Scientist: The target is a phycobilisome protein from Paenibacillus, with this sequence: MSGQPDIRMYDAIIREVTDGIYEAYPELLDKYGESGKRKCIEDNEHHCRYLETSLALKDDKVFTDYALWLNNLLQQRGMSADHVIDNFERIAAAAQGRMPEEKQIRVAELLQSAIRSLRGDDQQSP

The starting nanobody, numbered sequentially along its chain, is: QVQLQESGGGLVQAGGSLKLSCTASGLTGIPDIAGWFRQIARKKREFVASISSDGSRINYLDSVKGRFIISRDDAKNTLYLQMNSLKPEDTAVYYCAALLQYFSPSSPSLDLYWGQGTQVTVSS

Predicted starting complex, target first:
Amino acid sequence: MSGQPDIRMYDAIIREVTDGIYEAYPELLDKYGESGKRKCIEDNEHHCRYLETSLALKDDKVFTDYALWLNNLLQQRGMSADHVIDNFERIAAAAQGRMPEEKQIRVAELLQSAIRSLRGDDQQSP
Amino acid sequence: QVQLQESGGGLVQAGGSLKLSCTASGLTGIPDIAGWFRQIARKKREFVASISSDGSRINYLDSVKGRFIISRDDAKNTLYLQMNSLKPEDTAVYYCAALLQYFSPSSPSLDLYWGQGTQVTVSS
Repeated sequence: MSGQPDIRMYDAIIREVTDGIYEAYPELLDKYGESGKRKCIEDNEHHCRYLETSLALKDDKVFTDYALWLNNLLQQRGMSADHVIDNFERIAAAAQGRMPEEKQIRVAELLQSAIRSLRGDDQQSP
Repeated sequence: QVQLQESGGGLVQAGGSLKLSCTASGLTGIPDIAGWFRQIARKKREFVASISSDGSRINYLDSVKGRFIISRDDAKNTLYLQMNSLKPEDTAVYYCAALLQYFSPSSPSLDLYWGQGTQVTVSS
């Protein structure tokens, strides 16, 4: 059945990424509470939906445009691209062993492409 | 309500040609990416071709490169797939897809629509 890409394969990845972020930055729980952790899960659902769609259509720009839009939003709220980059690196790491090797390589390549665009956008931001 | 409707499928002999069309209604904008997928019996749906809104990014499944040509006419809300030099292994149900991406200041939106499918049968 068609429709939105099925991202249920990413459920374990999203949990590992979210847990890892809160383990590395425990002050986020003090600052934003449990609702902040739920928001992190929701954000990663968005990341994975765009990632899977970009892979399915074989067009990297779907995901890299999303990543640049997200970075612009976060910069307007006083946040750096470093948090987005860290999150994407965690997705790539969590995907290892959770999908066929060929897909895992493609996922890593797409995430790195997005990271390169975020670093270029940071250098060009006024 | 968004609907995608494929047409142009049918029975053709190997070496022949078909042109598929996919007409959209109810879309809220011009698709950022439009594409064709196919489902060979008892297999998962596989990517065939995609084209960006300005035509600058076109991608094909390796086995159809040089034989299939994707194009779009946004004024008619129509996507095309010209299939030349058809082979029996191209036999499948062909589906069109349209992706609308929209970014607001606070929310992303990602809408991927699928057609009902059209049968293409290539006989030897």

Colleague: Every structure and every effect on binding here is a computational judgment of a modelled interface, not a measurement.

Scientist: What does Ser106Asp do in the binder's CDR3?

Colleague: It is predicted to improve binding, and this candidate becomes the current lead. The serine only grazes target Trp69, whereas the negatively charged aspartate forms a salt bridge with target Arg77, the likely source of the gain. Binder Leu110 also picks up contact with target Pro5.

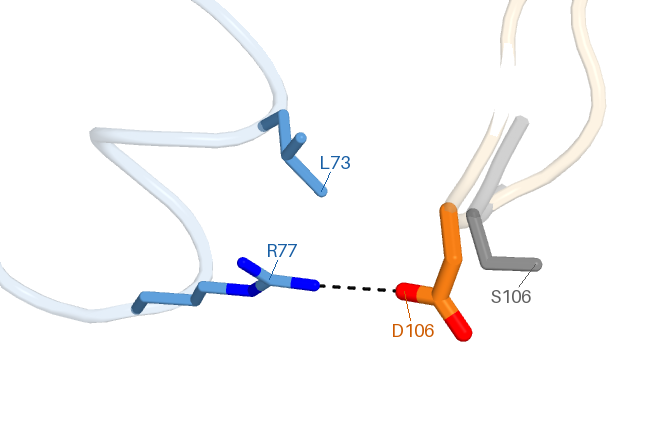
Ser106Asp with target Leu73 and Arg77, showing the old side chain in gray, the new one in orange and target residues in blue. Throughout, dashed lines are the polar contacts of just the one model drawn; the discussion ignores those that don't recur across predictions.

Scientist: How about Ser50Tyr + Ser104Pro, in CDR2 and CDR3?

Colleague: The pair is predicted to impair binding severely and is dropped. In the current lead, Ser50 hydrogen-bonds to the backbone of target Leu57, and the Ser104 backbone bonds to target Trp69. The candidate cannot be placed reliably. Tyrosine may be too bulky, or proline may distort the loop.

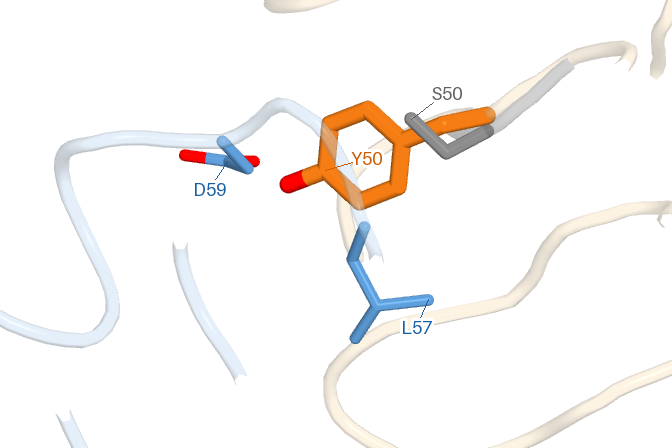
Ser50Tyr, overlaid on the earlier design's pose, with target Leu57 and Asp59.

Scientist: And Tyr102Met + Pro108Ser, both in CDR3?

Colleague: Predicted binding is much impaired, so the current lead stays. Pro108 nestles against target His46, Tyr50, Tyr66 and Trp69, while serine only brushes target Gln4. Met102 gains a backbone hydrogen bond to target Tyr50, which the old tyrosine hardly reached, and contact with target Val62. Losing proline's fit among aromatic rings is the likelier cause, though the edits are not separated.

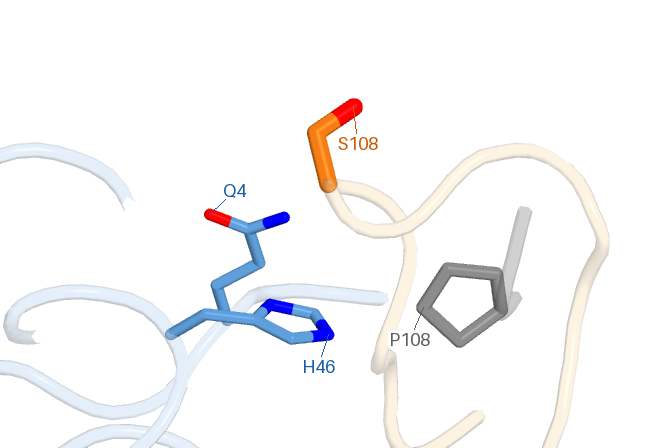
Pro108Ser with target Gln4 and His46, the old binder overlaid on the new pose.

Scientist: What comes of Phe103Leu + Asp111Asn in the same loop?

Colleague: Together they are predicted to improve binding, and both join the current lead. Leu103 keeps phenylalanine's contacts with target Tyr50, Tyr66 and Trp69, adding target Asp65 and a backbone hydrogen bond to Trp69. Position 111 loses its charge and remains at the fringe, near target Gly3 and now Gln4. Binder Gln101 loosens from Tyr50. Leucine may fit better, but neither edit can take sole credit.

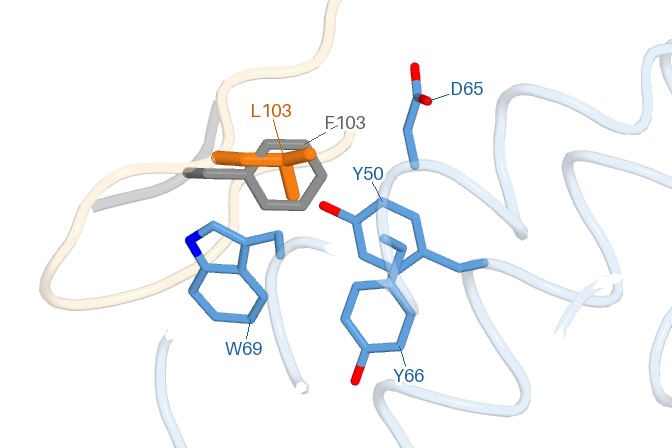
Phe103Leu with target Tyr50, Asp65, Tyr66 and Trp69.

Scientist: What about Leu99Ile, near the start of CDR3?

Colleague: It is predicted to impair binding sharply and is not kept. Leucine lies against target Thr53, Leu57 and Val62, but isoleucine misses Val62. Binder Leu110 also loses target Arg49, although binder Gln101 regains target Tyr50. The two isomers are similarly hydrophobic, so shape probably matters: isoleucine branches closer to the backbone.

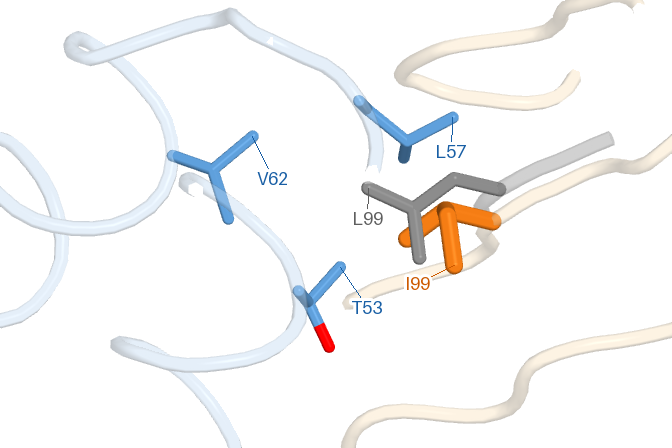
Leu99Ile with target Thr53, Leu57 and Val62.

Scientist: How does Ala34Met in CDR1 fare?

Colleague: Predicted binding is essentially unchanged, and alanine stays. Neither side chain makes lasting contact with the target. The backbone bond from binder Leu103 to target Trp69 disappears at no evident cost.

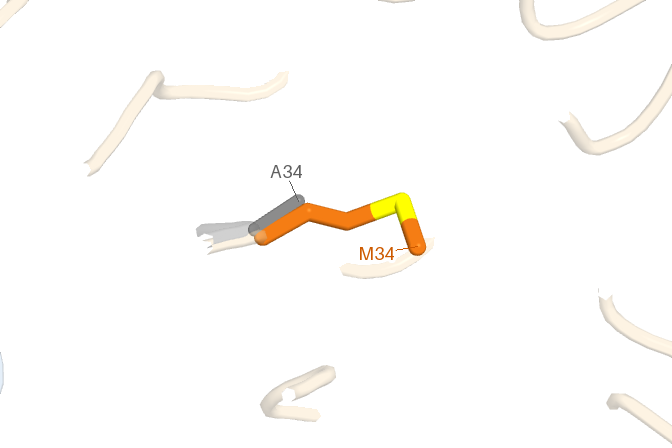
Ala34Met, with no target residue near enough to draw.

Scientist: What happens with Leu110Ala + Tyr113Leu in CDR3?

Colleague: This candidate is predicted to impair binding and is set aside. Leu110 spans target Pro5, Arg49, Tyr50 and Thr53, but the short alanine reaches only Tyr50. Position 113 trades a faint touch on target Gly3 for contact with Ser2. Binder residues 103, 104 and 108 also lose aromatic contacts, while Pro105 gains target Leu73. The larger side chain at 110 may help seat the loop.

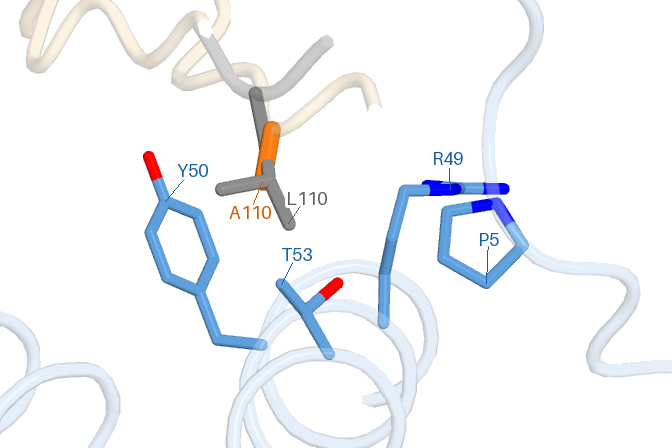
Leu110Ala with target Pro5, Arg49, Tyr50 and Thr53.

Scientist: And Leu99Ile + Ser104Val?

Colleague: Binding is predicted to be heavily impaired, so neither is kept. Ile99 again misses target Val62, and Val104 loses serine's backbone bond to target Trp69. New contacts with target Leu73 and Met1 do not compensate. Leu99Ile does similar harm alone, leaving valine's share unclear.

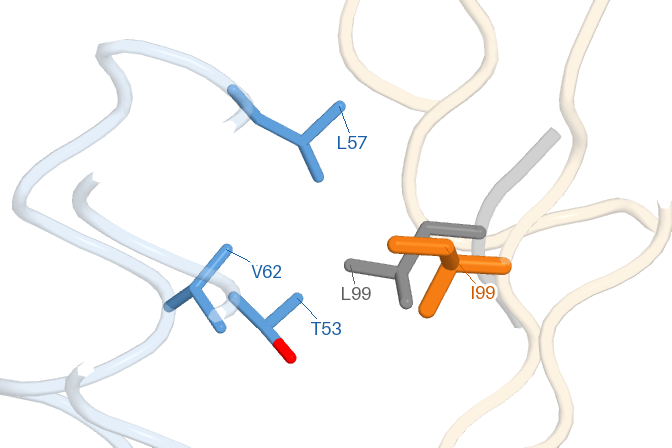
Leu99Ile in this candidate, with target Thr53, Leu57 and Val62.

Scientist: What does Ser50Met + Leu99Lys give?

Colleague: A large predicted impairment of binding, and the current lead stands. No trustworthy arrangement of the complex emerges. Lysine would bring a charge to where leucine meets target Leu57 and Val62, and methionine lacks serine's hydroxyl for bonding to the Leu57 backbone. Either could be responsible.

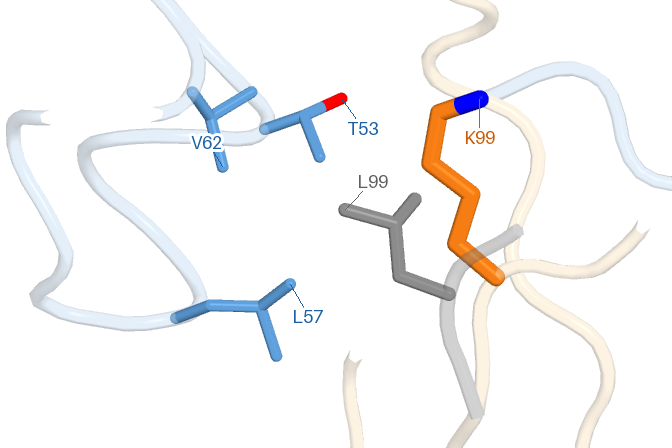
Leu99Lys, overlaid on the earlier design's pose, with target Thr53, Leu57 and Val62.

Scientist: How about Ile33Met + Leu110Lys, in CDR1 and CDR3?

Colleague: They are predicted to impair binding greatly and are discarded. Ile33 normally rests on target Leu57, Asp59 and Val62, and Leu110 lies beside target Arg49. The new contacts are too uncertain to read, but lysine might repel that arginine, and flexible methionine might fit less snugly.

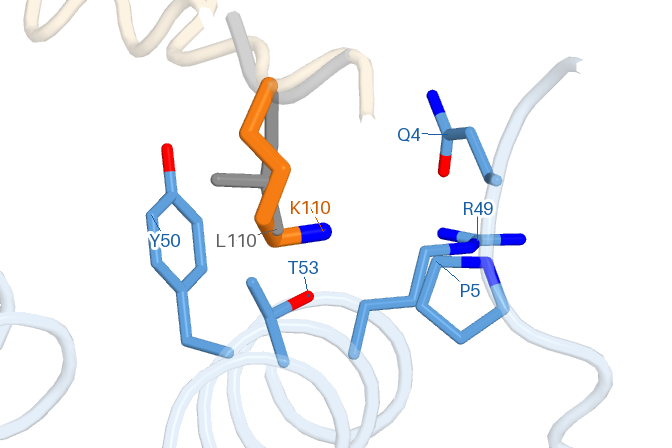
Leu110Lys with target Gln4, Pro5, Arg49, Tyr50 and Thr53.

Scientist: What of Ser52Thr in CDR2 with Ser104Leu, so Ser52Thr + Ser104Leu?

Colleague: Predicted binding is strongly impaired, and both serines stay. Position 52 still skims target Asp59, and position 104 keeps its backbone bond to target Trp69. The contacts do not explain this result.

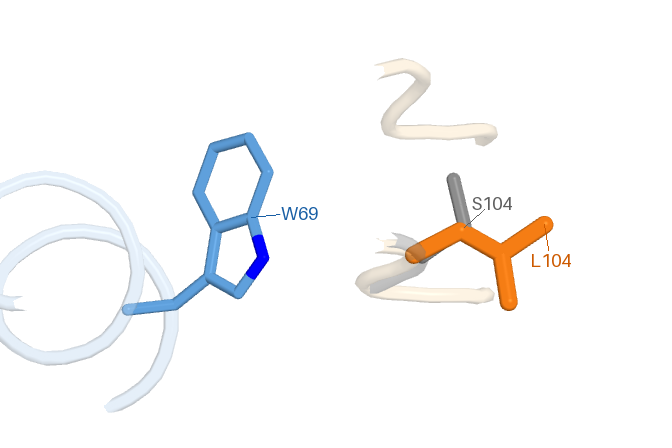
Ser104Leu with target Trp69.

Scientist: And Arg57Asn + Ser107Met, in CDR2 and CDR3?

Colleague: That combination is predicted to impair binding severely and goes no further. Arg57 forms a salt bridge with target Asp59, despite lying against the like-charged target Lys61, while Ser107 just grazes target Trp69. Neutral asparagine cannot keep the bridge. That is a plausible cause, but the candidate has no dependable placement, and methionine may contribute.

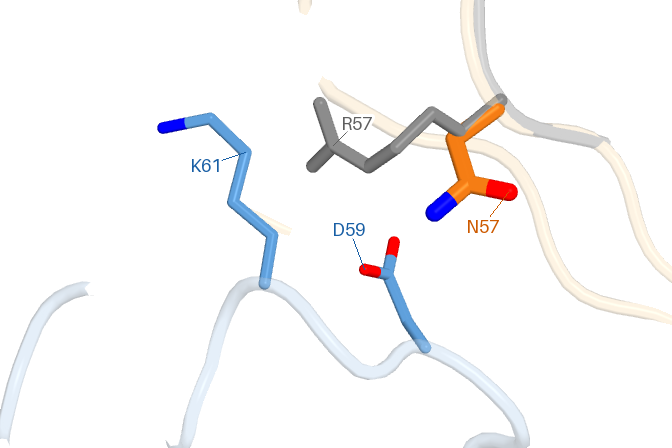
Arg57Asn, overlaid on the earlier design's pose, with target Asp59 and Lys61.

Scientist: What follows from Leu99Thr + Ser107Val?

Colleague: Binding is expected to be greatly impaired, so the current lead holds. How this candidate sits is unresolved. Threonine, shorter and more polar than leucine, probably covers target Thr53, Leu57 and Val62 poorly, though valine's effect near target Trp69 cannot be separated out.

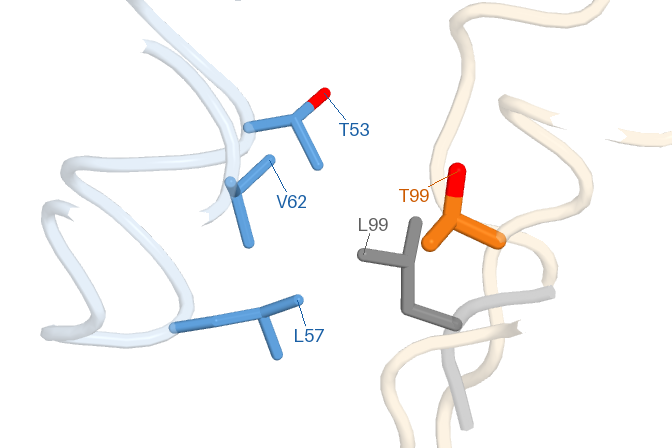
Leu99Thr with target Thr53, Leu57 and Val62.

Scientist: What does Ser107Gly do?

Colleague: It leaves predicted binding about the same and is not adopted here. Glycine, like serine, only brushes target Trp69, suggesting that the serine side chain adds little.

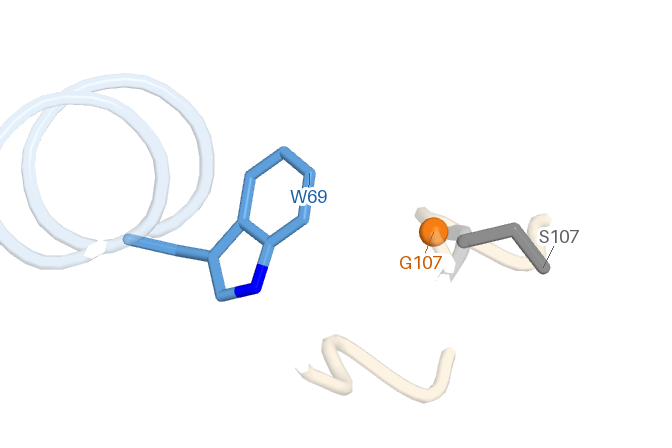
Ser107Gly with target Trp69.

Scientist: How does Leu103Phe + Ser109Asp in CDR3 compare?

Colleague: It is predicted to impair binding, and neither edit is retained. Restoring phenylalanine gives up contact with target Asp65 and the backbone bond to target Trp69. Asp109 preserves serine's backbone bond to target Tyr50. This fits a preference for leucine at 103, although the added charge could also matter.

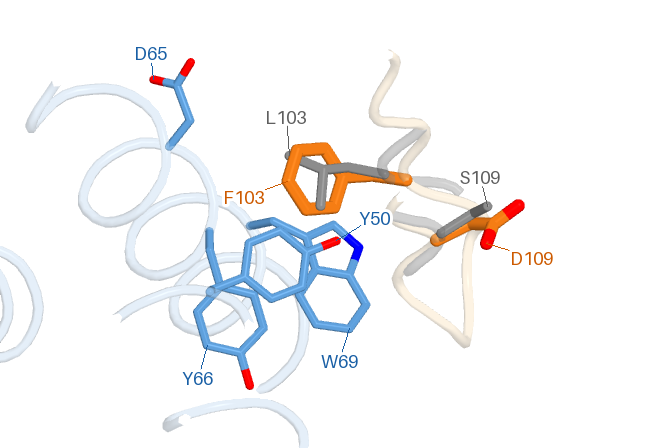
Leu103Phe + Ser109Asp with target Tyr50, Asp65, Tyr66 and Trp69.

Scientist: What about Ile33Val + Leu112Gln, in CDR1 and CDR3?

Colleague: The prediction is badly impaired binding, so both are left out. The modelled complex is too uncertain to show why. Valine may cover less of target Leu57, Asp59 and Val62, and glutamine may unsettle the backbone-to-backbone hydrogen bond between Leu112 and target Gly3.

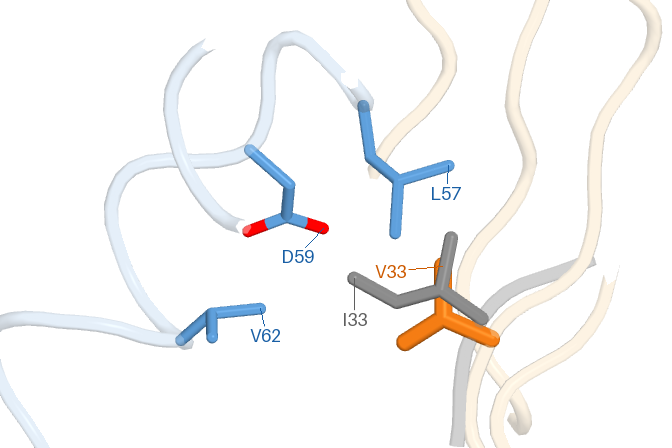
Ile33Val, overlaid on the earlier design's pose, with target Leu57, Asp59 and Val62.

Scientist: And Gln101Asn + Ser107Gly in CDR3?

Colleague: This candidate is predicted to improve binding and becomes the current lead. Gln101 only skims target Tyr50 and Val62, whereas the shorter asparagine sits against Tyr50 and hydrogen-bonds to it. Gly107 stays marginal beside target Trp69. The backbone bonds from binder Leu103 to Trp69 and binder Ser109 to Tyr50 are lost. Since Ser107Gly alone is neutral, Asn101 probably drives the gain, perhaps helped by glycine's flexibility.

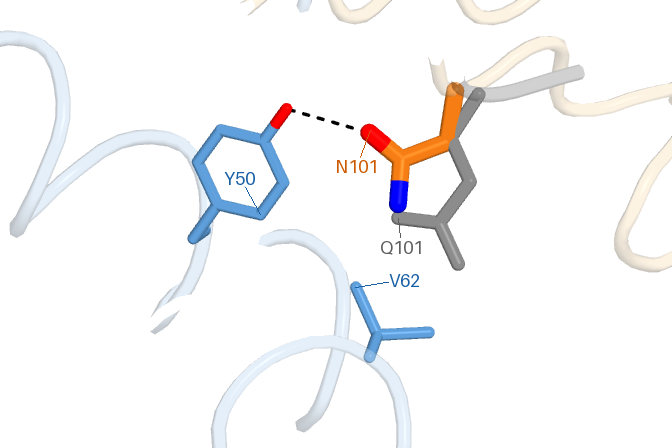
Gln101Asn with target Tyr50 and Val62.

Scientist: What happens with Leu103His + Leu110Met?

Colleague: They are predicted to impair binding steeply, so both leucines stay. His103 hydrogen-bonds to target Tyr50 but no longer packs against it or target Asp65. Met110 retains leucine's contacts and adds a backbone bond to target Gln4, while binder Ser104 loses its bond to target Trp69. Polar histidine may suit this aromatic patch poorly, but neither edit is isolated.

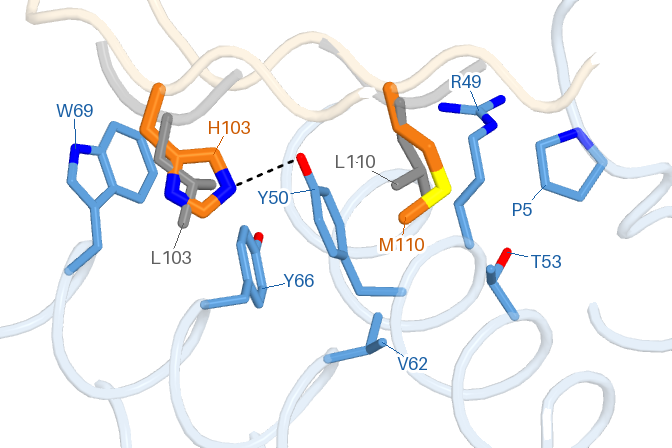
Leu103His + Leu110Met with target Pro5, Arg49, Tyr50, Thr53, Val62, Tyr66 and Trp69.

Scientist: Which design is best overall?

Colleague: The one carrying Gln101Asn + Phe103Leu + Ser106Asp + Ser107Gly + Asp111Asn. It is predicted to bind far better than the start, with a confidently modelled interface. Its sequence is: QVQLQESGGGLVQAGGSLKLSCTASGLTGIPDIAGWFRQIARKKREFVASISSDGSRINYLDSVKGRFIISRDDAKNTLYLQMNSLKPEDTAVYYCAALLNYLSPDGPSLNLYWGQGTQVTVSS

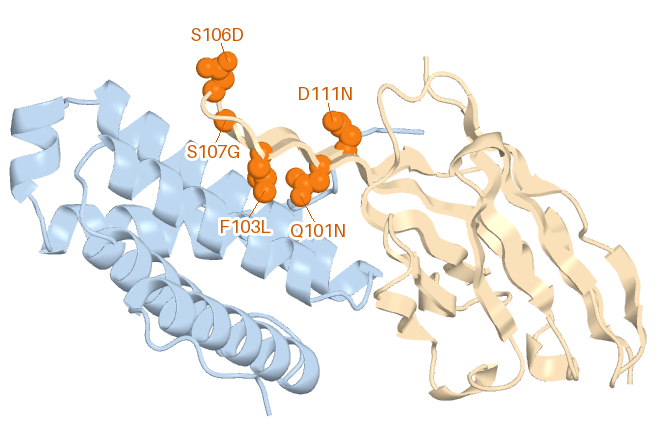
The final complex, with the target in pale blue, the binder in pale orange and side chains that differ from the start as orange spheres.

Scientist: So what does this target want from a binder?

Colleague: The predictions favor closely fitted hydrophobic side chains. Binder Leu99 covers target Thr53, Leu57 and Val62, with binder Ile33 and framework Phe37 and Phe47 also gathered around Leu57. Binder Leu103 and Pro108 meet the target's Tyr50, Tyr66 and Trp69, and binder Leu110 reaches from target Pro5 to the helix bearing Arg49.

Around these, they favor specific polar partners: Asn101 for target Tyr50, a small Ser50 for the target's Leu57 backbone, and Arg57 for target Asp59. Aspartate at 106 is favored too, though its salt bridge to target Arg77 is not among the final design's contacts.

Most clearly, they disfavor replacing Leu99, even with isoleucine. With less certainty, because the edits come in pairs, they argue against bulk at 50, polar residues at 103 or 108, a small or charged residue at 110, and replacing Ile33, Arg57 or Ser104.